# Editing a nanobody against PilT

The target is the archaeal twitching motility protein PilT, or possibly one domain of it.

Target sequence: MVMRKMKVVADTNFLLMPFQFKINLDAELRRLFGKYEVYVPSAVLEELENIGATDAKAALKLASRYRVVKCPECMEADECVLWVAKSIGGAVMTNDKVLREWARREGLAVVYMRGKSHLVCDGVQ

Starting nanobody (the binder), numbered sequentially like the target: QVQLQESGGGLVQAGGSLRLSCATSTHISSRYNMAWFRQAPGKEREFVAVLLYLLGMTDYANSVKNRFTISRDNAKNTVYLQMNSLKPEDTAVYYCAALSGGLRALYRLDVLNWGQGTQVTVSS

In silico complex, binder last:
């Protein structure tokens, strides 16, 4: 196993997940990767702000601990997740099947929830 | 007002080729994701191809994969659909569309603007 820091890029649904399913995101990422660094596209933060619900506000607080990457102008959140992941060589963290399919087509690893209980990673190496 | 105008349709024999063009009145093709749809008589309008502007990625309906190619020329504000190995079942009115959102807009048919359409007829 390579001991380098895994870069992961979060989608909106993934940041909401810890508050909807009681998954400890940092514990799961540590289990999967050991050392990791979470990136949040600016368009994902904008999408969370527009939701405005209690769990979205909690997700915004969680996201404030991570690195924010500014999206190109007019890029939608799901597109910017792919754009950032391609730019930094990172895995895509999303529970959205459409985004997972696009990411895998581009050779990017994906992290998603299985069984509402834990995270899995597909496409490492 | 943003407008999309298709051209290049016509009558062609099975196995033939056509290239459709979608001219825009502004820099639409350099700002929005662009798609082609088609509608055969008595059927629903169906997805054909999409070009994701900023990502440079494309996708196609299974029925046209490996036969059709979507592309663009930003200097000419034009999106193309190259159609090869045409079959009678490709007969339809083809529409150019500017999508109103990201990846999810495609399967929800969230279209900002439609062209007028161009008829493609493939004879056996």
């Amino acid at each position: 196993m390579v001991m380098r820091k895994m870069k992961v890029v979060a989608d909106t649904n993934f940041l909401l997940m810890p508050f909807q399913f009681k998954i400890n995101l940092d514990a799961e990422l540590r289990r999967l990767f050991g050392k990791y660094e979470v990136y949040v596209p600016s368009a994902v933060l904008e999408e969370l702000e527009n939701i405005g619900a209690t769990d979205a506000k909690a997700a915004l607080k969680l996201a404030s601990r991570y690195r924010v990457v500014k999206c190109p102008e007019c890029m939608e959140a799901d597109e910017c997740v792919l754009w950032v992941a391609k730019s930094i060589g990172g895995a895509v963290m999303t529970n959205d099947k459409v985004l997972r399919e696009w990411a895998r087509r581009e050779g990017l690893a994906v992290v998603y929830m299985r069984g509402k209980s834990h995270l899995v990673c597909d496409g490492v190496q | 007002q943003v407008q999309l105008q298709e051209s290049g349709g016509g009558l062609v024999q099975a196995g033939g080729s056509l290239r459709l063009s979608c001219a825009t009145s502004t820099h639409i093709s350099s700002r929005y994701n662009m798609a082609w749809f088609r509608q055969a008589p008595g059927k629903e309008r169906e997805f054909v191809a999409v070009l994701l502007y900023l990502l440079g990625m494309t996708d196609y309906a299974n029925s046209v994969k490996n036969r059709f190619t979507i592309s663009r020329d930003n200097a000419k504000n034009t999106v193309y659909l190259q159609m090869n190995s045409l079959k009678p079942e490709d007969t339809a009115v083809y529409y150019c569309a500017a999508l109103s959102g990201g990846l999810r807009a495609l399967y929800r048919l969230d279209v900002l603007n439609w062209g007028q359409g161009t008829q493609v007829t493939v004879s056996s």

Nothing here has been made or tried in a laboratory, so all structures and effects on binding are predictions.

## L to M at position 55

Problem: The starting nanobody is the first template, the design on which edits are made. Its L55, in CDR2, lies against target E79, L82 and W83. What happens on changing L to M at position 55?

Solution: The design ranks worse, and the template stays. No reliable binding mode emerges. Methionine is also hydrophobic, so this helical patch may need leucine's branched shape as well as its nonpolar character.

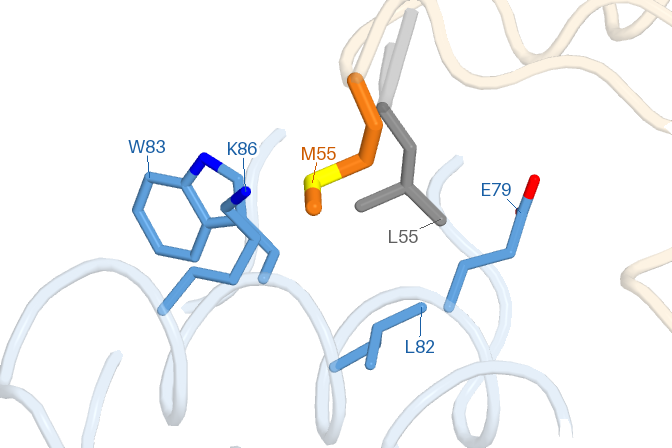
L to M at position 55 beside target E79, L82, W83 and K86, with the old side chain gray, the new one orange and the target blue. Only one of the repeated predictions is pictured each time, with dashes for its possible hydrogen bonds; the description keeps to bonds found in a majority of the models.

## L to R at position 54

Problem: Binder L54, also in CDR2, rests on M75 in a target loop. How does L to R at position 54 fare?

Solution: It is predicted to stabilize the complex, and this design becomes the template. R54 keeps the M75 contact and adds a hydrogen bond to the backbone of target E73, while the backbone of binder L55 gains one to target K86. Arginine probably suits the site because its long stem covers the methionine while its polar tip reaches further.

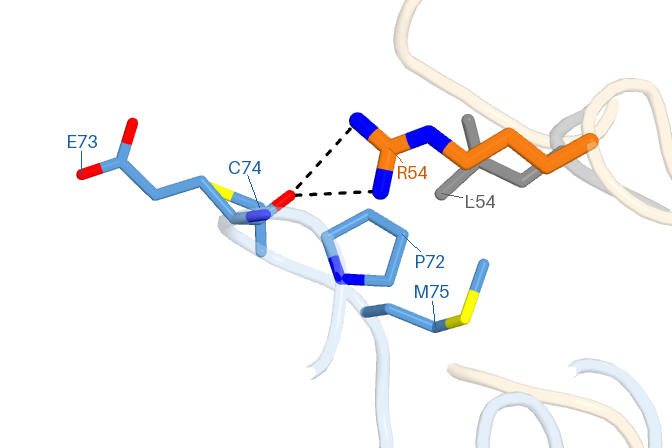
L to R at position 54, with target P72, E73, C74 and M75.

## Edits at positions 52, 55 and 58

Problem: In CDR2, L52 leans on target W102, T58 grazes it, and L55 covers E79, L82 and W83. What follows from L to M at position 52, L to D at position 55 and T to D at position 58?

Solution: A large predicted loss follows, leaving the template unchanged. The binder cannot be placed with confidence. Aspartate at 55 would bring negative charge to a largely nonpolar patch beside target E79, although any of the three edits could contribute.

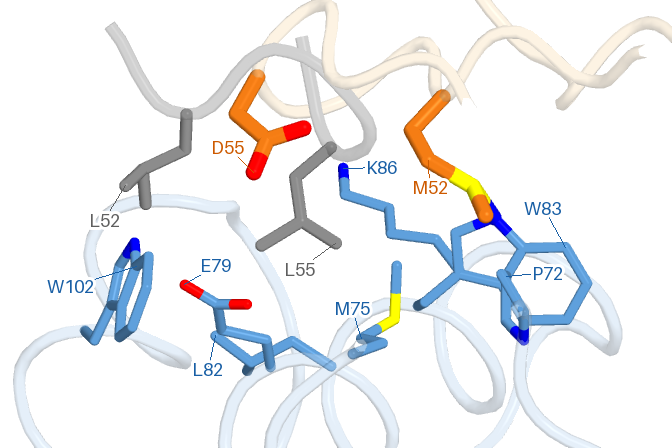
L to D at position 55 and L to M at position 52, near target E79, L82, W83 and W102.

## Edits at positions 55 and 104

Problem: Binder L55 spans three target side chains, and R104 in CDR3 forms a salt bridge with target D96. What do L to V at position 55 and R to Y at position 104 do?

Solution: Together they are predicted to destabilize the complex, so neither is kept. V55 retains W83 and the backbone bond to K86 but no longer reaches E79 or L82. Y104 hydrogen-bonds to D96 and touches V98, without the charge pairing. Either the shorter reach or the missing charge could explain the result.

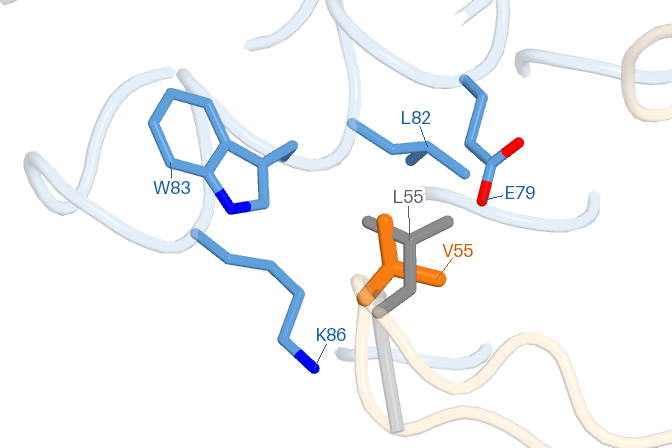
L to V at position 55, with target E79, L82, W83 and K86.

## Edits at positions 53, 101 and 111

Problem: Binder Y53 in CDR2 and V111 in CDR3 make no lasting contact, and G101 in CDR3 only brushes target E76. Do Y to P at position 53, G to N at position 101 and V to Y at position 111 matter?

Solution: The design ranks about level with the template, which stays. N101 still just brushes E76, the other two remain clear of the target, and binder M57 loses contact with target L82. These positions seem peripheral enough to tolerate the changes.

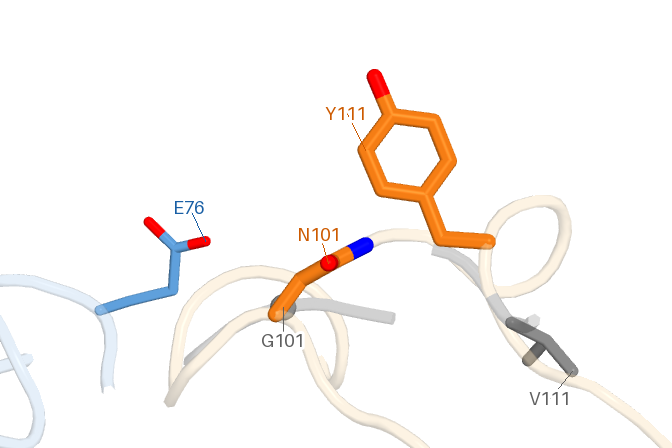
G to N at position 101 and V to Y at position 111, with target E76.

## M to L at position 57

Problem: Binder M57, in CDR2, nestles against target L82, W102 and E106. What comes of M to L at position 57?

Solution: The ranking hardly moves, and the edit is set aside. L57 keeps W102 and E106 but loses L82, and the backbone bond from binder L55 to target K86 disappears. Leucine apparently supplies enough nonpolar surface to stand in for methionine.

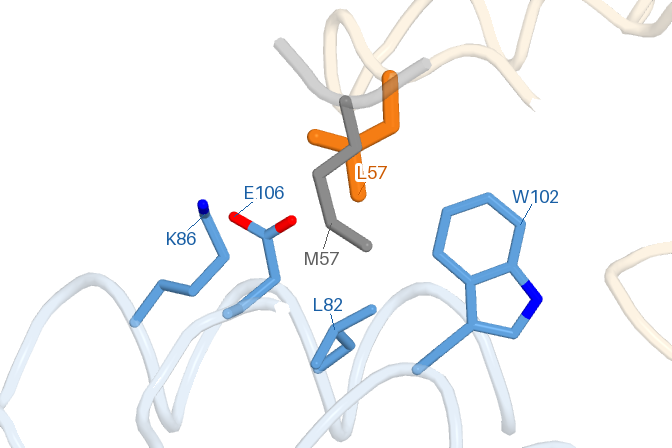
M to L at position 57, with target L82, K86, W102 and E106.

## Edits at positions 55, 104 and 107

Problem: Binder L55 sits on the patch around target W83, R104 pairs with D96, and Y107 in CDR3 touches V98. How does a design fare with L to N at position 55, R to Y at position 104 and Y to F at position 107?

Solution: It ranks far worse and is dropped. Its position on the target is uncertain. Putting a polar amide on the nonpolar patch and removing a salt bridge are both plausible causes, and neither can be separated from the edit at 107.

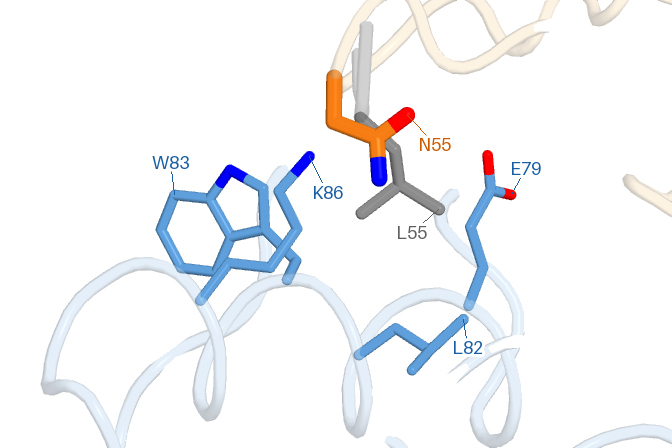
L to N at position 55, overlaid on the template's pose, with target E79, L82, W83 and K86.

## Edits at positions 52, 57 and 58

Problem: Binder L52 and M57 both press on target W102, which T58 skims. What is the effect of L to I at position 52, M to L at position 57 and T to R at position 58?

Solution: There is no clear predicted gain or loss, so the template stands. I52 and L57 both keep W102, and R58 only skims it. Binder R104 picks up target V98, while the L82 contact at 57 and the K86 bond at 55 vanish. Similarly sized hydrophobic residues seem interchangeable on this tryptophan.

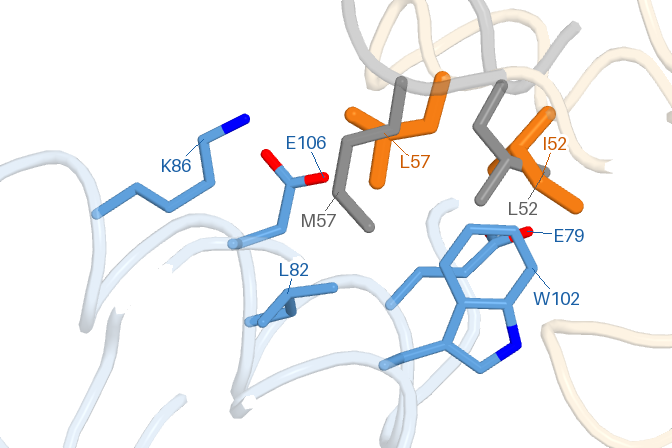
M to L at position 57 and L to I at position 52, near target L82, W102 and E106.

## Edits at positions 58, 103 and 104

Problem: In CDR3, L103 contacts target D78, E79, L82 and W102, with a backbone hydrogen bond to D78. Binder R104 pairs with D96, and T58 is marginal. What about T to S at position 58, L to Y at position 103 and R to E at position 104?

Solution: The combination is predicted to destabilize the complex severely and is not kept. No dependable arrangement is found. Tyrosine may crowd the leucine's niche, and glutamate would be expected to repel target D96, but neither edit is tried alone.

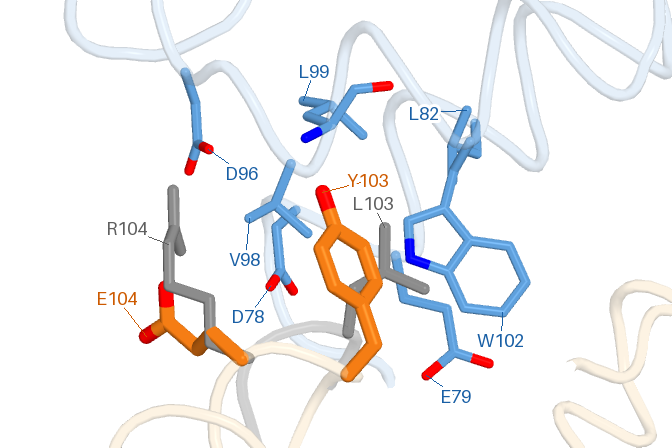
L to Y at position 103 and R to E at position 104, near target D78, D96 and W102.

## Y to S at position 32

Problem: Binder Y32, in CDR1, has no persistent contact with the target. What does Y to S at position 32 change?

Solution: The ranking is essentially the same, and the template is retained. S32 does not engage the target either, which suggests that the aromatic ring is dispensable.

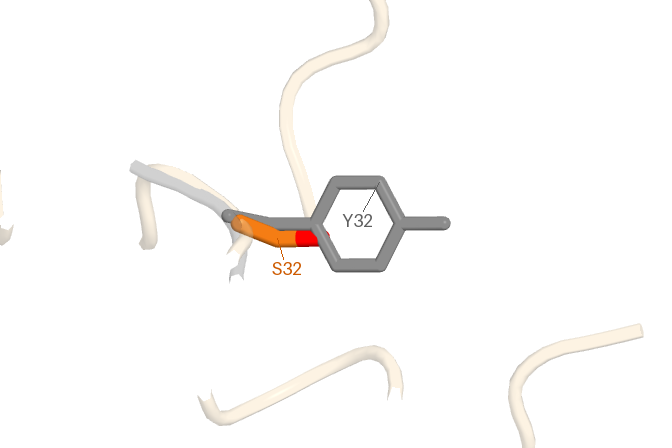
Y to S at position 32, with no target residue near enough to draw.

## Edits at positions 55, 103 and 107

Problem: Binder L55 and L103 both touch target E79 and L82, and Y107 lies on V98. What results from L to A at position 55, L to T at position 103 and Y to R at position 107?

Solution: The result is a large predicted loss, and the edits are discarded. The model settles on no convincing placement. Shrinking two leucines and replacing a ring with a charged chain probably removes too much nonpolar contact at once.

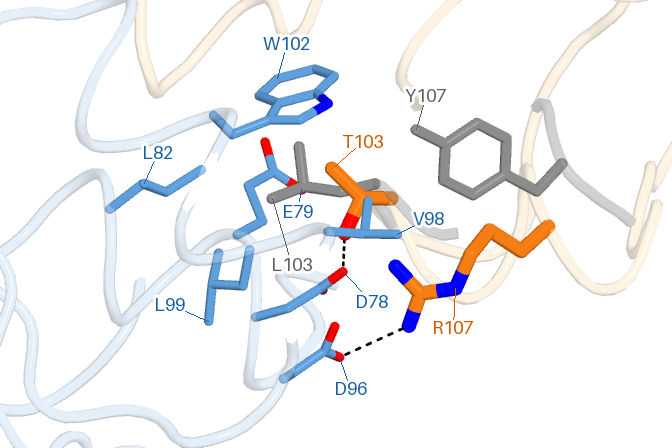
L to T at position 103 and Y to R at position 107, near target E79, L82, V98 and W102.

## Edits at positions 52, 57 and 101

Problem: Binder L52 and M57 share target W102, while G101 lies at the fringe near E76. How do L to V at position 52, M to Q at position 57 and G to A at position 101 turn out?

Solution: This design ranks far below the template, which stays. Its binding mode is unresolved. Since position 101 accepted the larger asparagine in another design, the likelier cause is a smaller residue at 52, a more polar one at 57, or both, leaving W102 poorly covered.

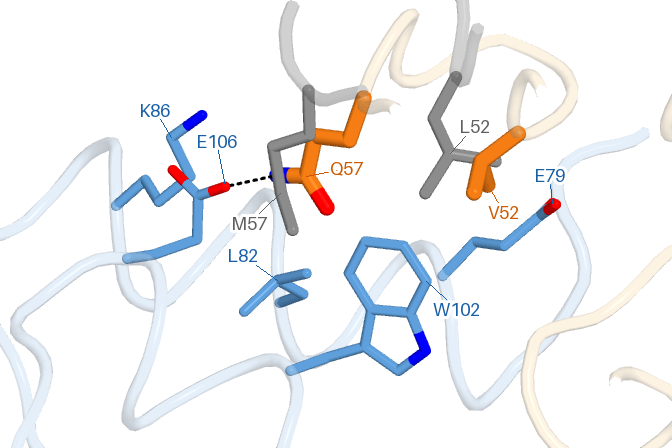
M to Q at position 57 and L to V at position 52, near target L82, W102 and E106.

## Edits at positions 31, 32 and 100

Problem: Binder R31 and Y32 in CDR1 and S100 in CDR3 all lack stable contacts with the target. What happens with R to F at position 31, Y to S at position 32 and S to G at position 100?

Solution: The design ranks far better and becomes the template, with all three edits. F31 just grazes target E73, and S32 and G100 make no firm contact. The new interactions are mostly elsewhere in CDR3: the G102 backbone hydrogen-bonds to target E79, L103 reaches L99, and R104 touches V98.

Glycine's flexibility may let that loop settle closer, but this is an inference. The edit at 32 made little difference alone, and those at 31 and 100 are never separated.

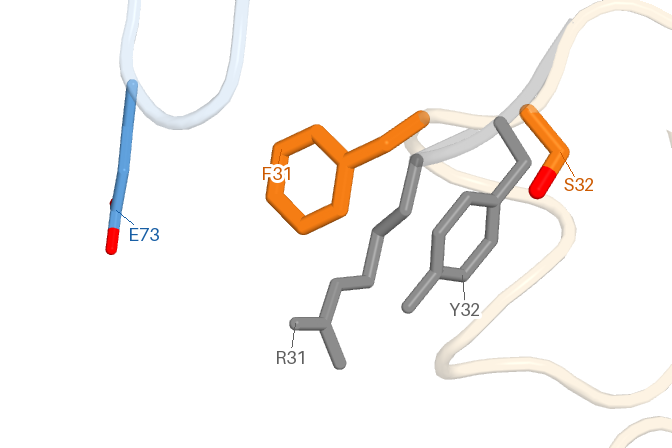
R to F at position 31 and Y to S at position 32, with target E73.

## Edits at positions 57 and 106

Problem: Binder M57 still contacts target L82, W102 and E106, while L106 in CDR3 has no regular partner. What do M to L at position 57 and L to R at position 106 bring?

Solution: They bring a predicted gain, and both enter the template. L57 trades target L82 for K86, and R106 makes no sustained contact. Binder R104 adds a salt bridge to target D78, and the L103 backbone bonds to W102 in place of D78. The backbone bonds from binder L55 and G102 are lost.

The edit at 57 was neutral on an earlier template, so R106 may be helping, perhaps through added positive charge facing an acidic surface. The contacts do not settle this.

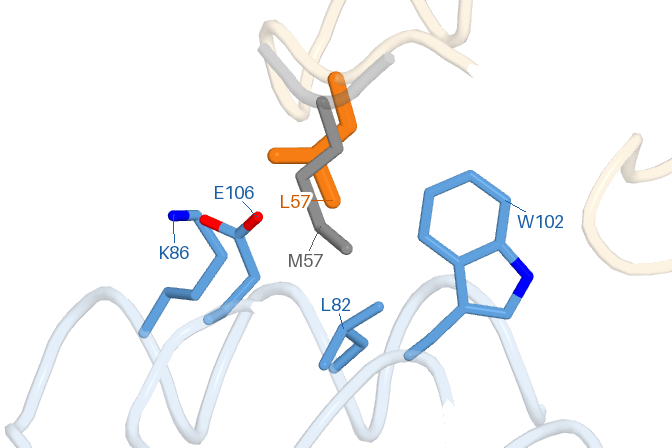
M to L at position 57, with target L82, K86, W102 and E106.

## Edits at positions 31, 55 and 59

Problem: Binder F31 now has no consistent contact, L55 remains on target E79, L82 and W83, and D59 in CDR2 touches W102 and forms a salt bridge with R105. What follows from F to Y at position 31, L to E at position 55 and D to Y at position 59?

Solution: The design ranks much worse, so the template holds. No trustworthy complex is obtained. E55 would put like charges together at target E79, and Y59 cannot form the salt bridge. Either or both may be responsible.

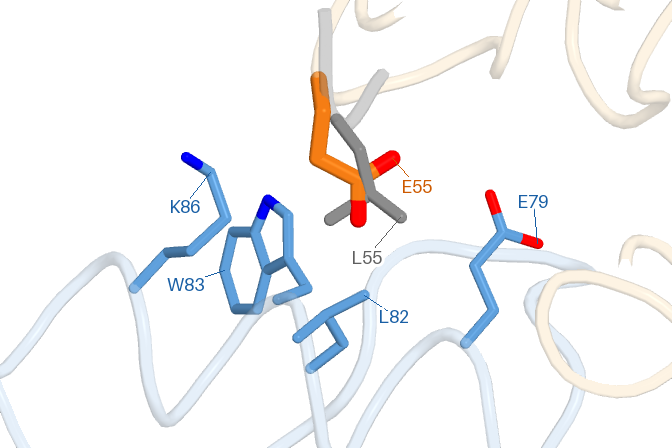
L to E at position 55, overlaid on the template's pose, with target E79, L82, W83 and K86.

## L to Y at position 55

Problem: Binder L55 lies beside the aromatic ring of target W83, as well as E79 and L82. How does L to Y at position 55 fare?

Solution: It is predicted to destabilize the complex greatly, and leucine is kept. The binder's placement becomes uncertain. Tyrosine is probably too bulky and flat for a site that, judging also by methionine, is selective about shape.

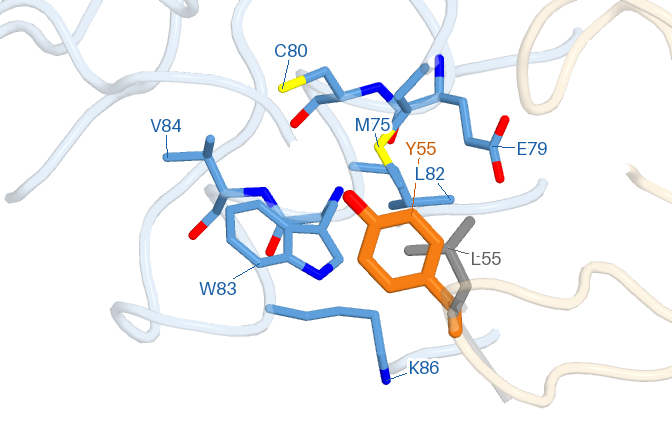
L to Y at position 55, overlaid on the template's pose, near target E79, L82, W83 and K86.

## What the predictions favor against PilT

The best design carries F31, S32, R54, L57, G100 and R106. It ranks far better than the start, with moderate confidence in its predicted interface.

Final sequence: QVQLQESGGGLVQAGGSLRLSCATSTHISSFSNMAWFRQAPGKEREFVAVLLYRLGLTDYANSVKNRFTISRDNAKNTVYLQMNSLKPEDTAVYYCAALGGGLRARYRLDVLNWGQGTQVTVSS

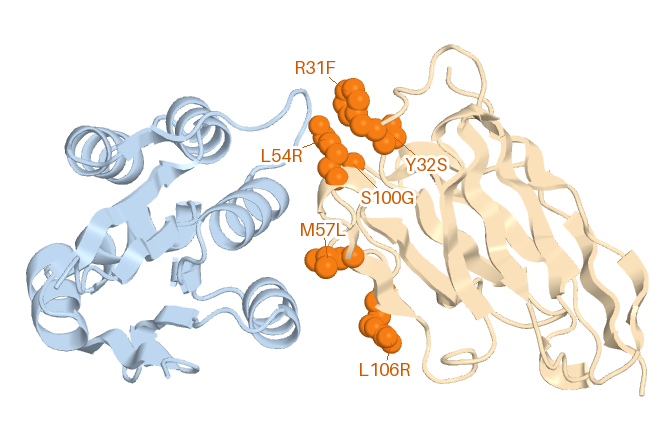
The whole final complex, with the target pale blue, the binder pale orange and side chains that differ from the start as orange spheres.

The predictions favor a nonpolar center on the target's helices. Binder position 55 prefers leucine against target E79, L82 and W83, as every design replacing it ranks worse. Target W102 is best covered by medium-sized hydrophobic residues: leucine or isoleucine at binder position 52, leucine or methionine at 57, and leucine at 103.

Around that center, they favor complementary polar groups. Binder R54 reaches the backbone of target E73, R104 pairs with D78 and D96, and D59 pairs with R105. Binder N33 hydrogen-bonds to target E79, though it is never varied. F31, G100 and R106 are worth retaining as members of favorable combinations, despite making little direct contact.

The changes to avoid are small, polar or bulky replacements for the central hydrophobic residues, acidic side chains facing target E79 or D96, and loss of the salt bridges. That advice is firmest at position 55, where single edits support it, and elsewhere rests on edits made together.